# Fitting a helical minibinder to an FCD domain

The site on this FCD domain-containing protein from Streptomycetaceae poses a problem of mixed chemistry. Its helices expose methionines, leucines and small side chains, with polar and charged groups close alongside. A binder has to cover the greasy surface without leaving those groups short of partners. All structures and binding effects described here are computed, and none is measured.

Target sequence: MRATLESAAAKLAAERRTEKDLKQLDALLLRREEAWESGEAESFVTADATFHLAVVGASHNEVMTAMYADLGELLRDALRADVGAELTPGAHMDHTRLVDAIRTGDTEAAAREAASYPFQCRPGRPGIGIG

Starting 77-residue binder: MKIPTKQEIEEALEKLDELLEKVNDPDVKEVVELLKRVVEITEENFEQVEPPAKEEIYKLFKALLKALIKAIKKKIK

This is the structural model for those sequences.
Amino acid sequence: MRATLESAAAKLAAERRTEKDLKQLDALLLRREEAWESGEAESFVTADATFHLAVVGASHNEVMTAMYADLGELLRDALRADVGAELTPGAHMDHTRLVDAIRTGDTEAAAREAASYPFQCRPGRPGIGIG
Amino acid sequence: MKIPTKQEIEEALEKLDELLEKVNDPDVKEVVELLKRVVEITEENFEQVEPPAKEEIYKLFKALLKALIKAIKKKIK
């Protein structure tokens, strides 16, 4: 379910993103990495959720963005469960390829990258993963 | 037995189709079509999902429907 939703949002983002969206995504990637390096799980969970909402925002579908914002607490709870109290190396997924696909307008690569993250982090947890 | 059934999900989608006829908004149409596709994909893979994960899938789907209806109501003024 979530992989399908994020793939669709990433496809639309690759088609519709603006220069402003790309600058925002680049900045949020840096914030996500800084939060990871800080060692604090809540900072990383927040930064990751903010990044994914910005990807949805780059789709420029207001209904989809509002829907994702309302789901935000559920998505953060799932990420907290995968990350735990300490930041484990398996929770750190590089999202640079997703941003590159969006930048170049490669809709199929964007969909593929968005879909792969939930399965790579916790293969034993069906449908729930790192967003 | 309060786990949402396939029938309950299909009934909710039918009500969304009725709202679509009145709203005539391309953003709403895109999200409703996406949600229908999510339901189809979930049903195709549902036999391979372990029972505890089935309940989490339905909880997430109910949250998606609630959020979508709220967003649609914001567009209808």

The binder's helix 2 runs past target T4, L5 and A8 and reaches N61, while helix 3 lies along target V63, M67 and D70. Mutations always refer to the binder, and each design is compared with the current lead, initially the starting sequence.

## R37F and V38I

With R37F and V38I in helix 2, predicted binding is essentially unchanged, and neither is kept. The arginine only grazes target A8, whereas the phenylalanine rests against target T4. Isoleucine meets the same target residues as valine, M1, T4 and L5, so its extra carbon finds no new partner.

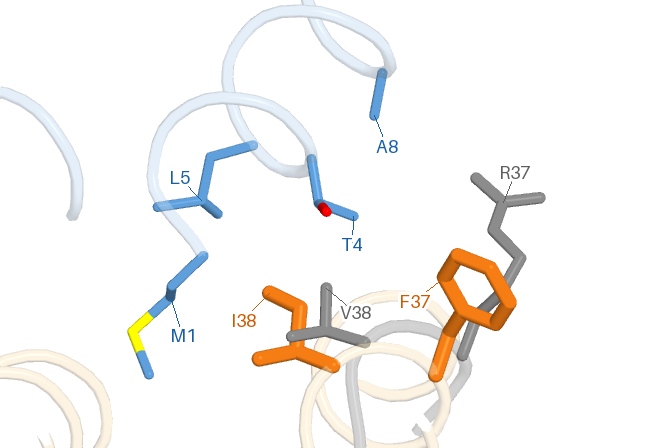
R37F and V38I beside target M1, T4, L5 and A8, with old side chains gray, new ones orange and target residues blue. Each close-up shows one of several predicted models, with close polar atoms joined by dashes; a bond that most other predictions lack is treated as absent in the text.

## L34Q and K70R

Pairing L34Q with K70R lowers predicted affinity, and both are dropped. In the current lead, binder L34 in helix 2 sits against target L5 and A8, and binder K70 in helix 3 forms a salt bridge with target D70. The mutant cannot be placed on the target reliably, so its contacts are unknown. Arginine preserves the charge, which makes the polar amide on a hydrophobic patch the likelier culprit.

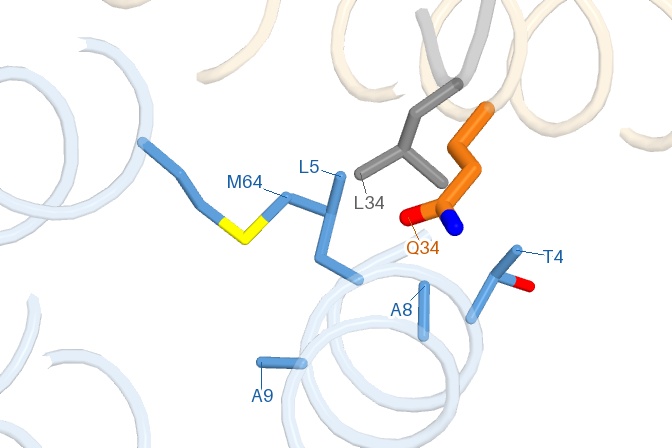
L34Q, laid onto the earlier design's pose, near target L5, A8 and M64.

## L35V, V38I and L60E

Predicted binding is improved by L35V, V38I and L60E, and this design becomes the current lead. Valine 35 brushes target M67, where leucine had no stable partner. Isoleucine 38 keeps the valine's contacts, and glutamate 60 in helix 3 still leans on target M1, presumably through its methylenes. Binder L68 also gains target M67, while other binder residues lose touch with target L5, V63 and L71. The helices may settle differently around M67, but no single mutation can take the credit.

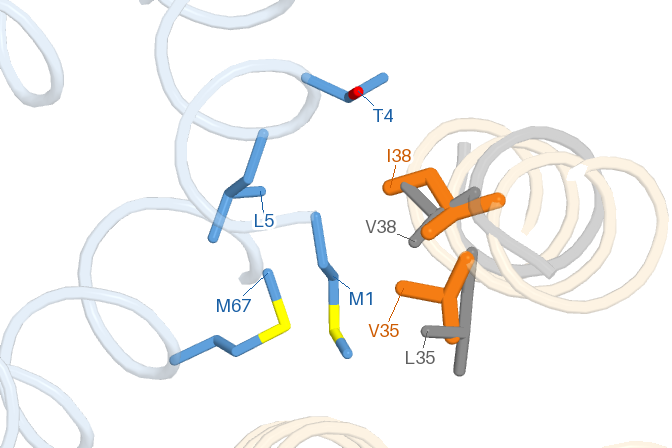
V38I and L35V with target M1, T4, L5 and M67.

## V31T and A53Q

V31T with A53Q gives higher predicted affinity, and both are carried forward. Binder V31 in helix 2 nestles among target V63, M64 and M67. Threonine, nearly the same shape, keeps these contacts and adds hydrogen bonds to target N61 and the M64 backbone. Binder D27 and L34 also recover target V63 and L5, respectively. Glutamine 53 in helix 3 only skims target R125, so I suspect the threonine matters more: it suits the boundary between greasy and polar surface.

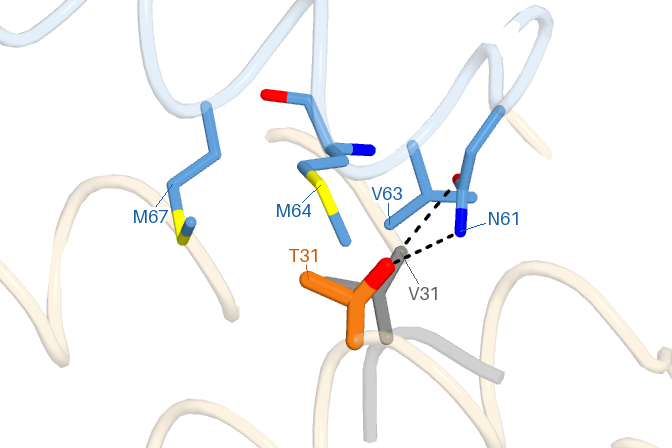
V31T among target N61, V63, M64 and M67.

## D27R, E56L and E60M

The combination of D27R, E56L and E60M reduces predicted binding and is set aside. Arginine 27 in helix 2 forms a salt bridge with target E62, but gives up the aspartate's hydrogen bond to the E62 backbone and its contact with target V63. Binder T31 loses its bond to the target M64 backbone, and binder A71 leaves target A66 and M67. Position 56 stays out of contact, and position 60 still meets target M1. An exposed ion pair apparently does not repay the lost fit.

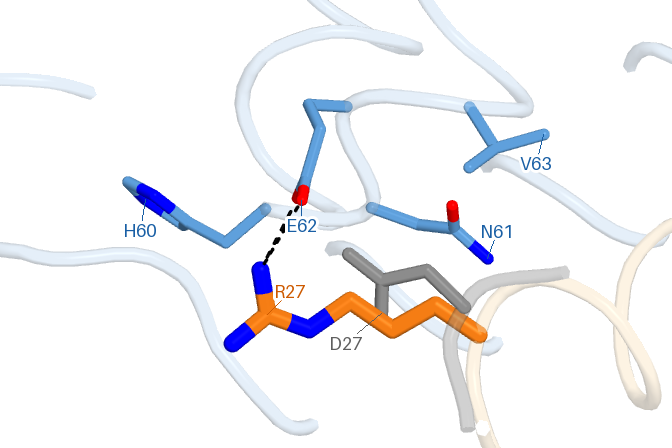
D27R beside target H60, N61, E62 and V63.

## I38F, A67L and K75Y

Predicted affinity is far lower with I38F, A67L and K75Y, so the current lead stands. Phenylalanine 38 retains target T4 but loses M1 and L5. In helix 3, binder A67 fits against target M67, D70 and L71, whereas leucine reaches only L71. Tyrosine 75 keeps target V63 but trades the salt bridge to target E62 for a hydrogen bond. Binder T31 and L34 lose contacts too, as though the added bulk props the surfaces apart.

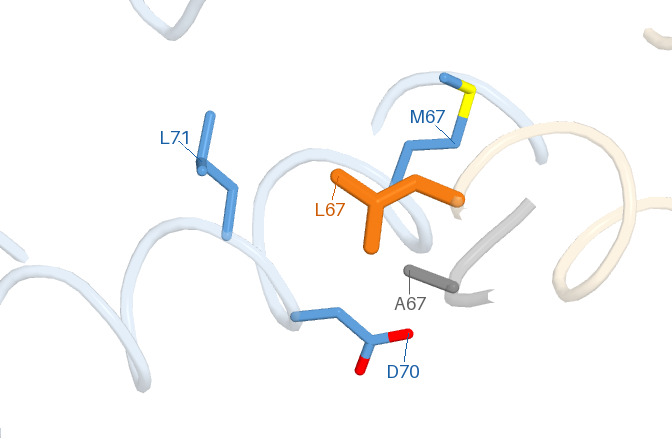
A67L against target M67, D70 and L71.

## T31V and L68D

T31V and L68D together sharply reduce predicted binding, and neither is retained. Valine keeps the hydrophobic contacts at position 31 but cannot make the threonine's hydrogen bonds. Aspartate 68 in helix 3 still adjoins target M67, putting a carboxylate where leucine offered a nonpolar surface. Earlier leads tolerate valine 31, so the cost of desolvating that charge probably contributes heavily.

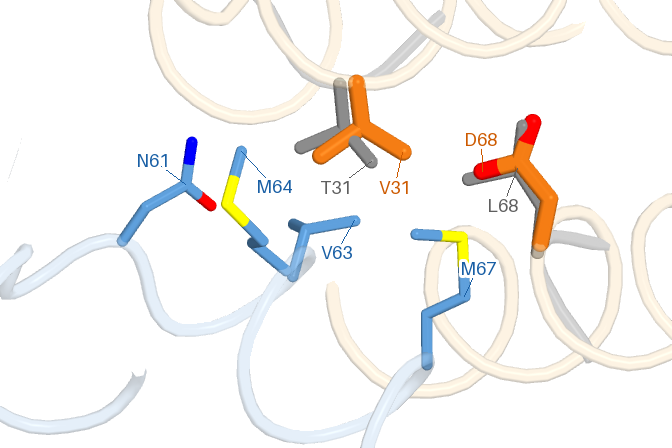
T31V and L68D near target N61, V63, M64 and M67.

## E56Q, K70R and K77Q

The design carrying E56Q, K70R and K77Q has higher predicted affinity and takes over as the current lead. Arginine 70 preserves the salt bridge to target D70, though not the lysine's packing against it. Positions 56 and 77 have no lasting target contact before or after. A guanidinium can pair well with a carboxylate, but the contacts do not explain the gain. Arginine's acceptability here does strengthen the earlier case against L34Q.

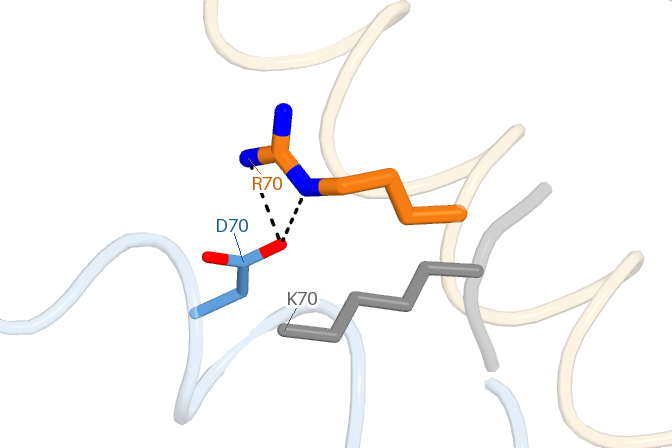
K70R next to target D70.

## M1S and R37Y

M1S plus R37Y improves predicted binding, and both join the current lead. The binder's first residue stays clear of the target. Tyrosine 37 settles against target T4, where arginine only grazed T4 and A8. A ring with a polar tip plausibly suits this edge, but phenylalanine made the same contact in a design with no predicted gain. The hydroxyl, M1S or the intervening mutations could make the difference.

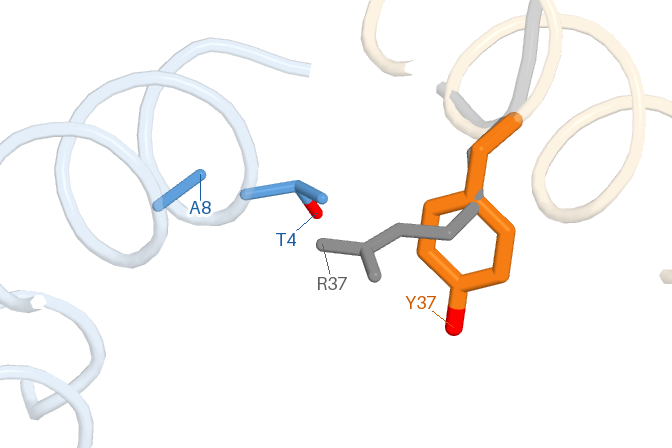
R37Y beside target T4 and A8.

## D25S, L34V and E47P

With D25S, L34V and E47P, predicted affinity is lower, and all are discarded. Binder L34 now spans target A8 and M64, whereas the shorter valine reaches only A8. Positions 25 and 47 make no persistent target contact, although a proline in helix 2 could carry its own structural cost.

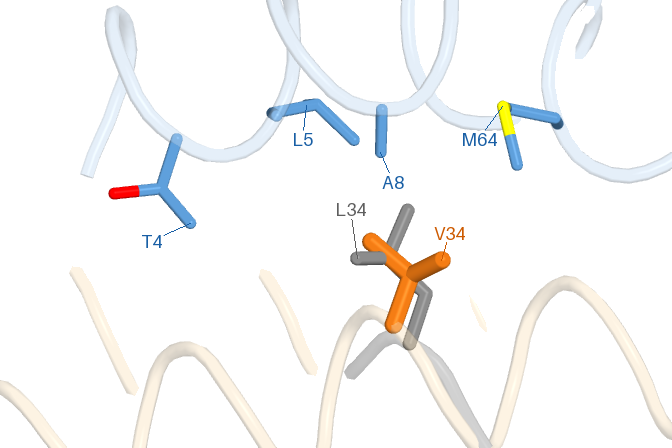
L34V near target L5, A8 and M64.

## K54Q and K59F

K54Q and K59F in helix 3 leave predicted binding about the same and are not adopted. Neither lysine engages the target, and nor does the glutamine. Phenylalanine 59 lies against target L74, but binder D27 also comes close to the like-charged target E62. The two effects may cancel, or both may be minor.

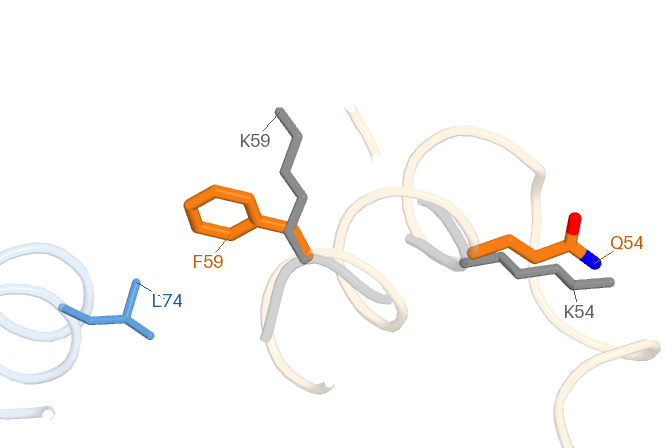
K59F and K54Q, shown with target L74.

## K2N, D25S and P52A

Predicted affinity holds roughly level with K2N, D25S and P52A, so the current lead stays. These binder positions, two in loops and one in helix 3, lack stable target contacts in either form. The result also makes D25S a less likely cause of the earlier loss.

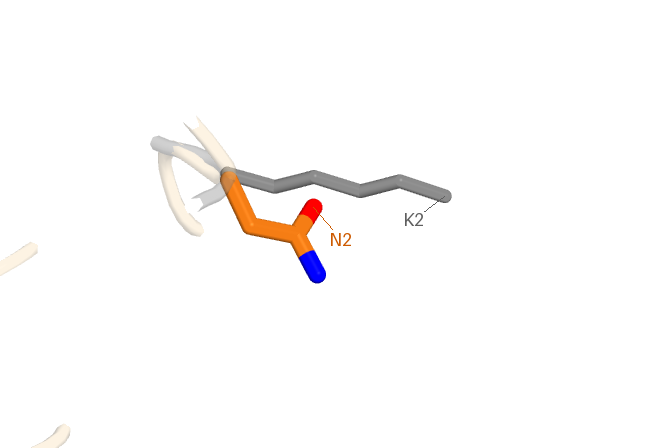
K2N, with no target residue near enough to draw.

## E33A and K59F

For E33A with K59F, predicted binding is effectively unchanged, and neither is kept. Position 33 in helix 2 does not engage the target as either residue. The phenylalanine reaches target L74, which lysine does not, but only glancingly, probably burying little surface.

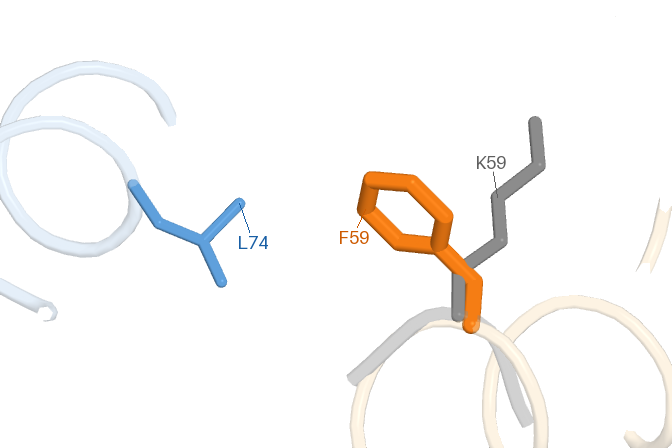
K59F near target L74.

## Q48L and K59F

Combining Q48L with K59F makes no clear difference to predicted affinity, and the current lead remains. Position 48 in helix 2 stays off the interface, and the phenylalanine again just skims target L74. Across its different pairings, K59F suggests that this peripheral leucine offers little to a ring at position 59.

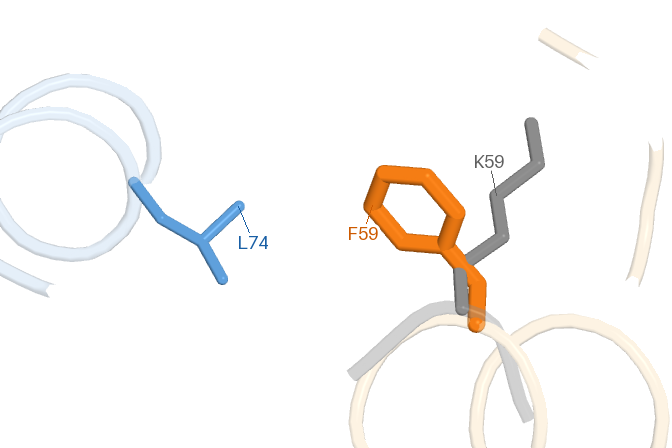
K59F alongside target L74.

## L34F and I38M

Predicted binding is reduced by L34F and I38M, and both are left behind. Phenylalanine 34 keeps target A8 and picks up T4 and L5, but loses M64. Methionine 38 holds target M1 and T4 while releasing L5. Binder Y37 and A71 lose target T4 and V63, respectively, and binder D27 nears the charge of target E62. The ring seems to gain its contacts at its neighbors' expense.

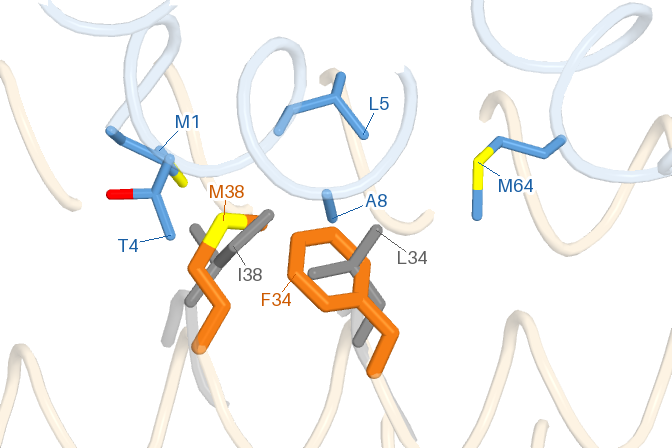
L34F and I38M among target M1, T4, L5, A8 and M64.

## L34I, E60R and I72V

L34I, E60R and I72V yield lower predicted affinity and are not carried forward. Like valine, isoleucine 34 keeps target A8 but misses M64, suggesting that a β-branched shape fits less well than leucine. Arginine 60 still meets target M1, while valine 72 in helix 3 loses a faint contact with target V63. Binder Y37 and A71 again slip off target T4 and V63. The mutations may share the blame.

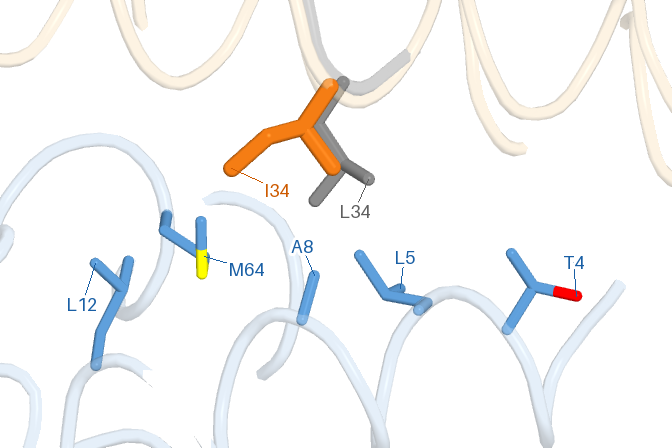
L34I near target L5, A8, L12 and M64.

## V23T and T42D

V23T and T42D leave predicted binding much as it was, and neither is taken up. Loop position 23 remains off the interface. Aspartate 42 in helix 2 just reaches target M1, where threonine had no steady partner, but the contact is probably too slight to matter.

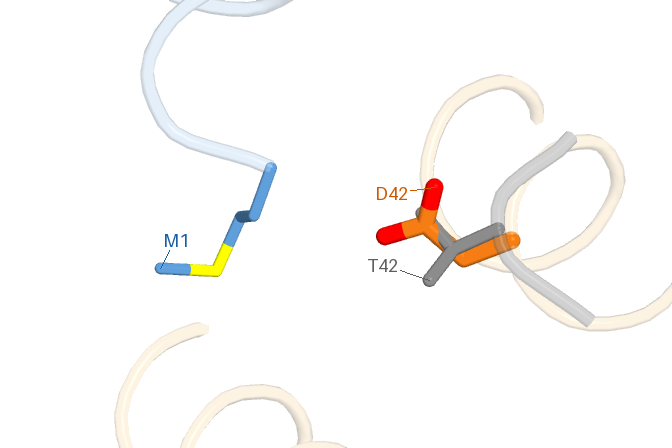
T42D beside target M1.

## What this target wants from a binder

The best design is the one obtained with M1S and R37Y, which also carries V31T, L35V, V38I, A53Q, E56Q, L60E, K70R and K77Q. Its predicted binding is greatly improved over the start, and its interface is modelled with confidence.

Final binder: SKIPTKQEIEEALEKLDELLEKVNDPDVKETVELVKYIVEITEENFEQVEPPQKEQIYKEFKALLKALIRAIKKKIQ

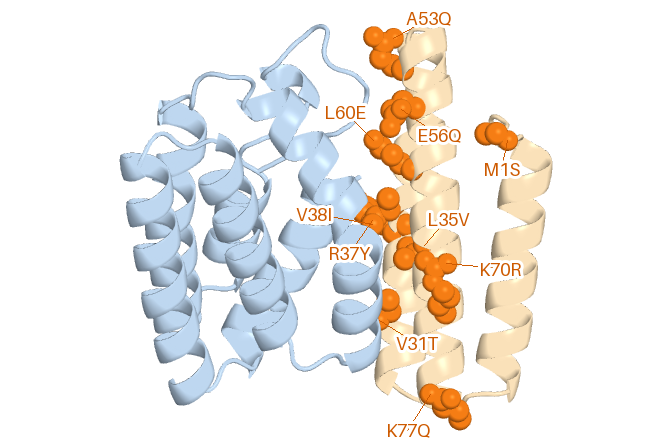
The whole final complex, with the target pale blue, the binder pale orange and side chains that differ from the start as orange spheres.

The predictions favor a close hydrophobic fit bordered by polar partners, though mutations made in groups leave individual preferences as inferences. On binder helix 2, leucine suits position 34, bridging target A8 and M64. A β-branched aliphatic residue at 38 covers target M1, T4 and L5, with tyrosine 37 beside T4. Target M67 is surrounded by binder T31, V35, L64, A67, L68 and A71, where the favored side chains are uncharged and, at 67, small.

At the polar border, binder D27, E30 and T31 hydrogen-bond to target N61, and E30 also pairs with target R16. Positive side chains at binder positions 70 and 75 answer target D70 and E62.

The predictions argue against a polar, shorter, β-branched or aromatic replacement for binder L34, added bulk at 38 and 67, and a charge at 68 against target M67. They also give little reason to chase target L74, or to add a salt bridge at the expense of existing hydrogen bonds and packing.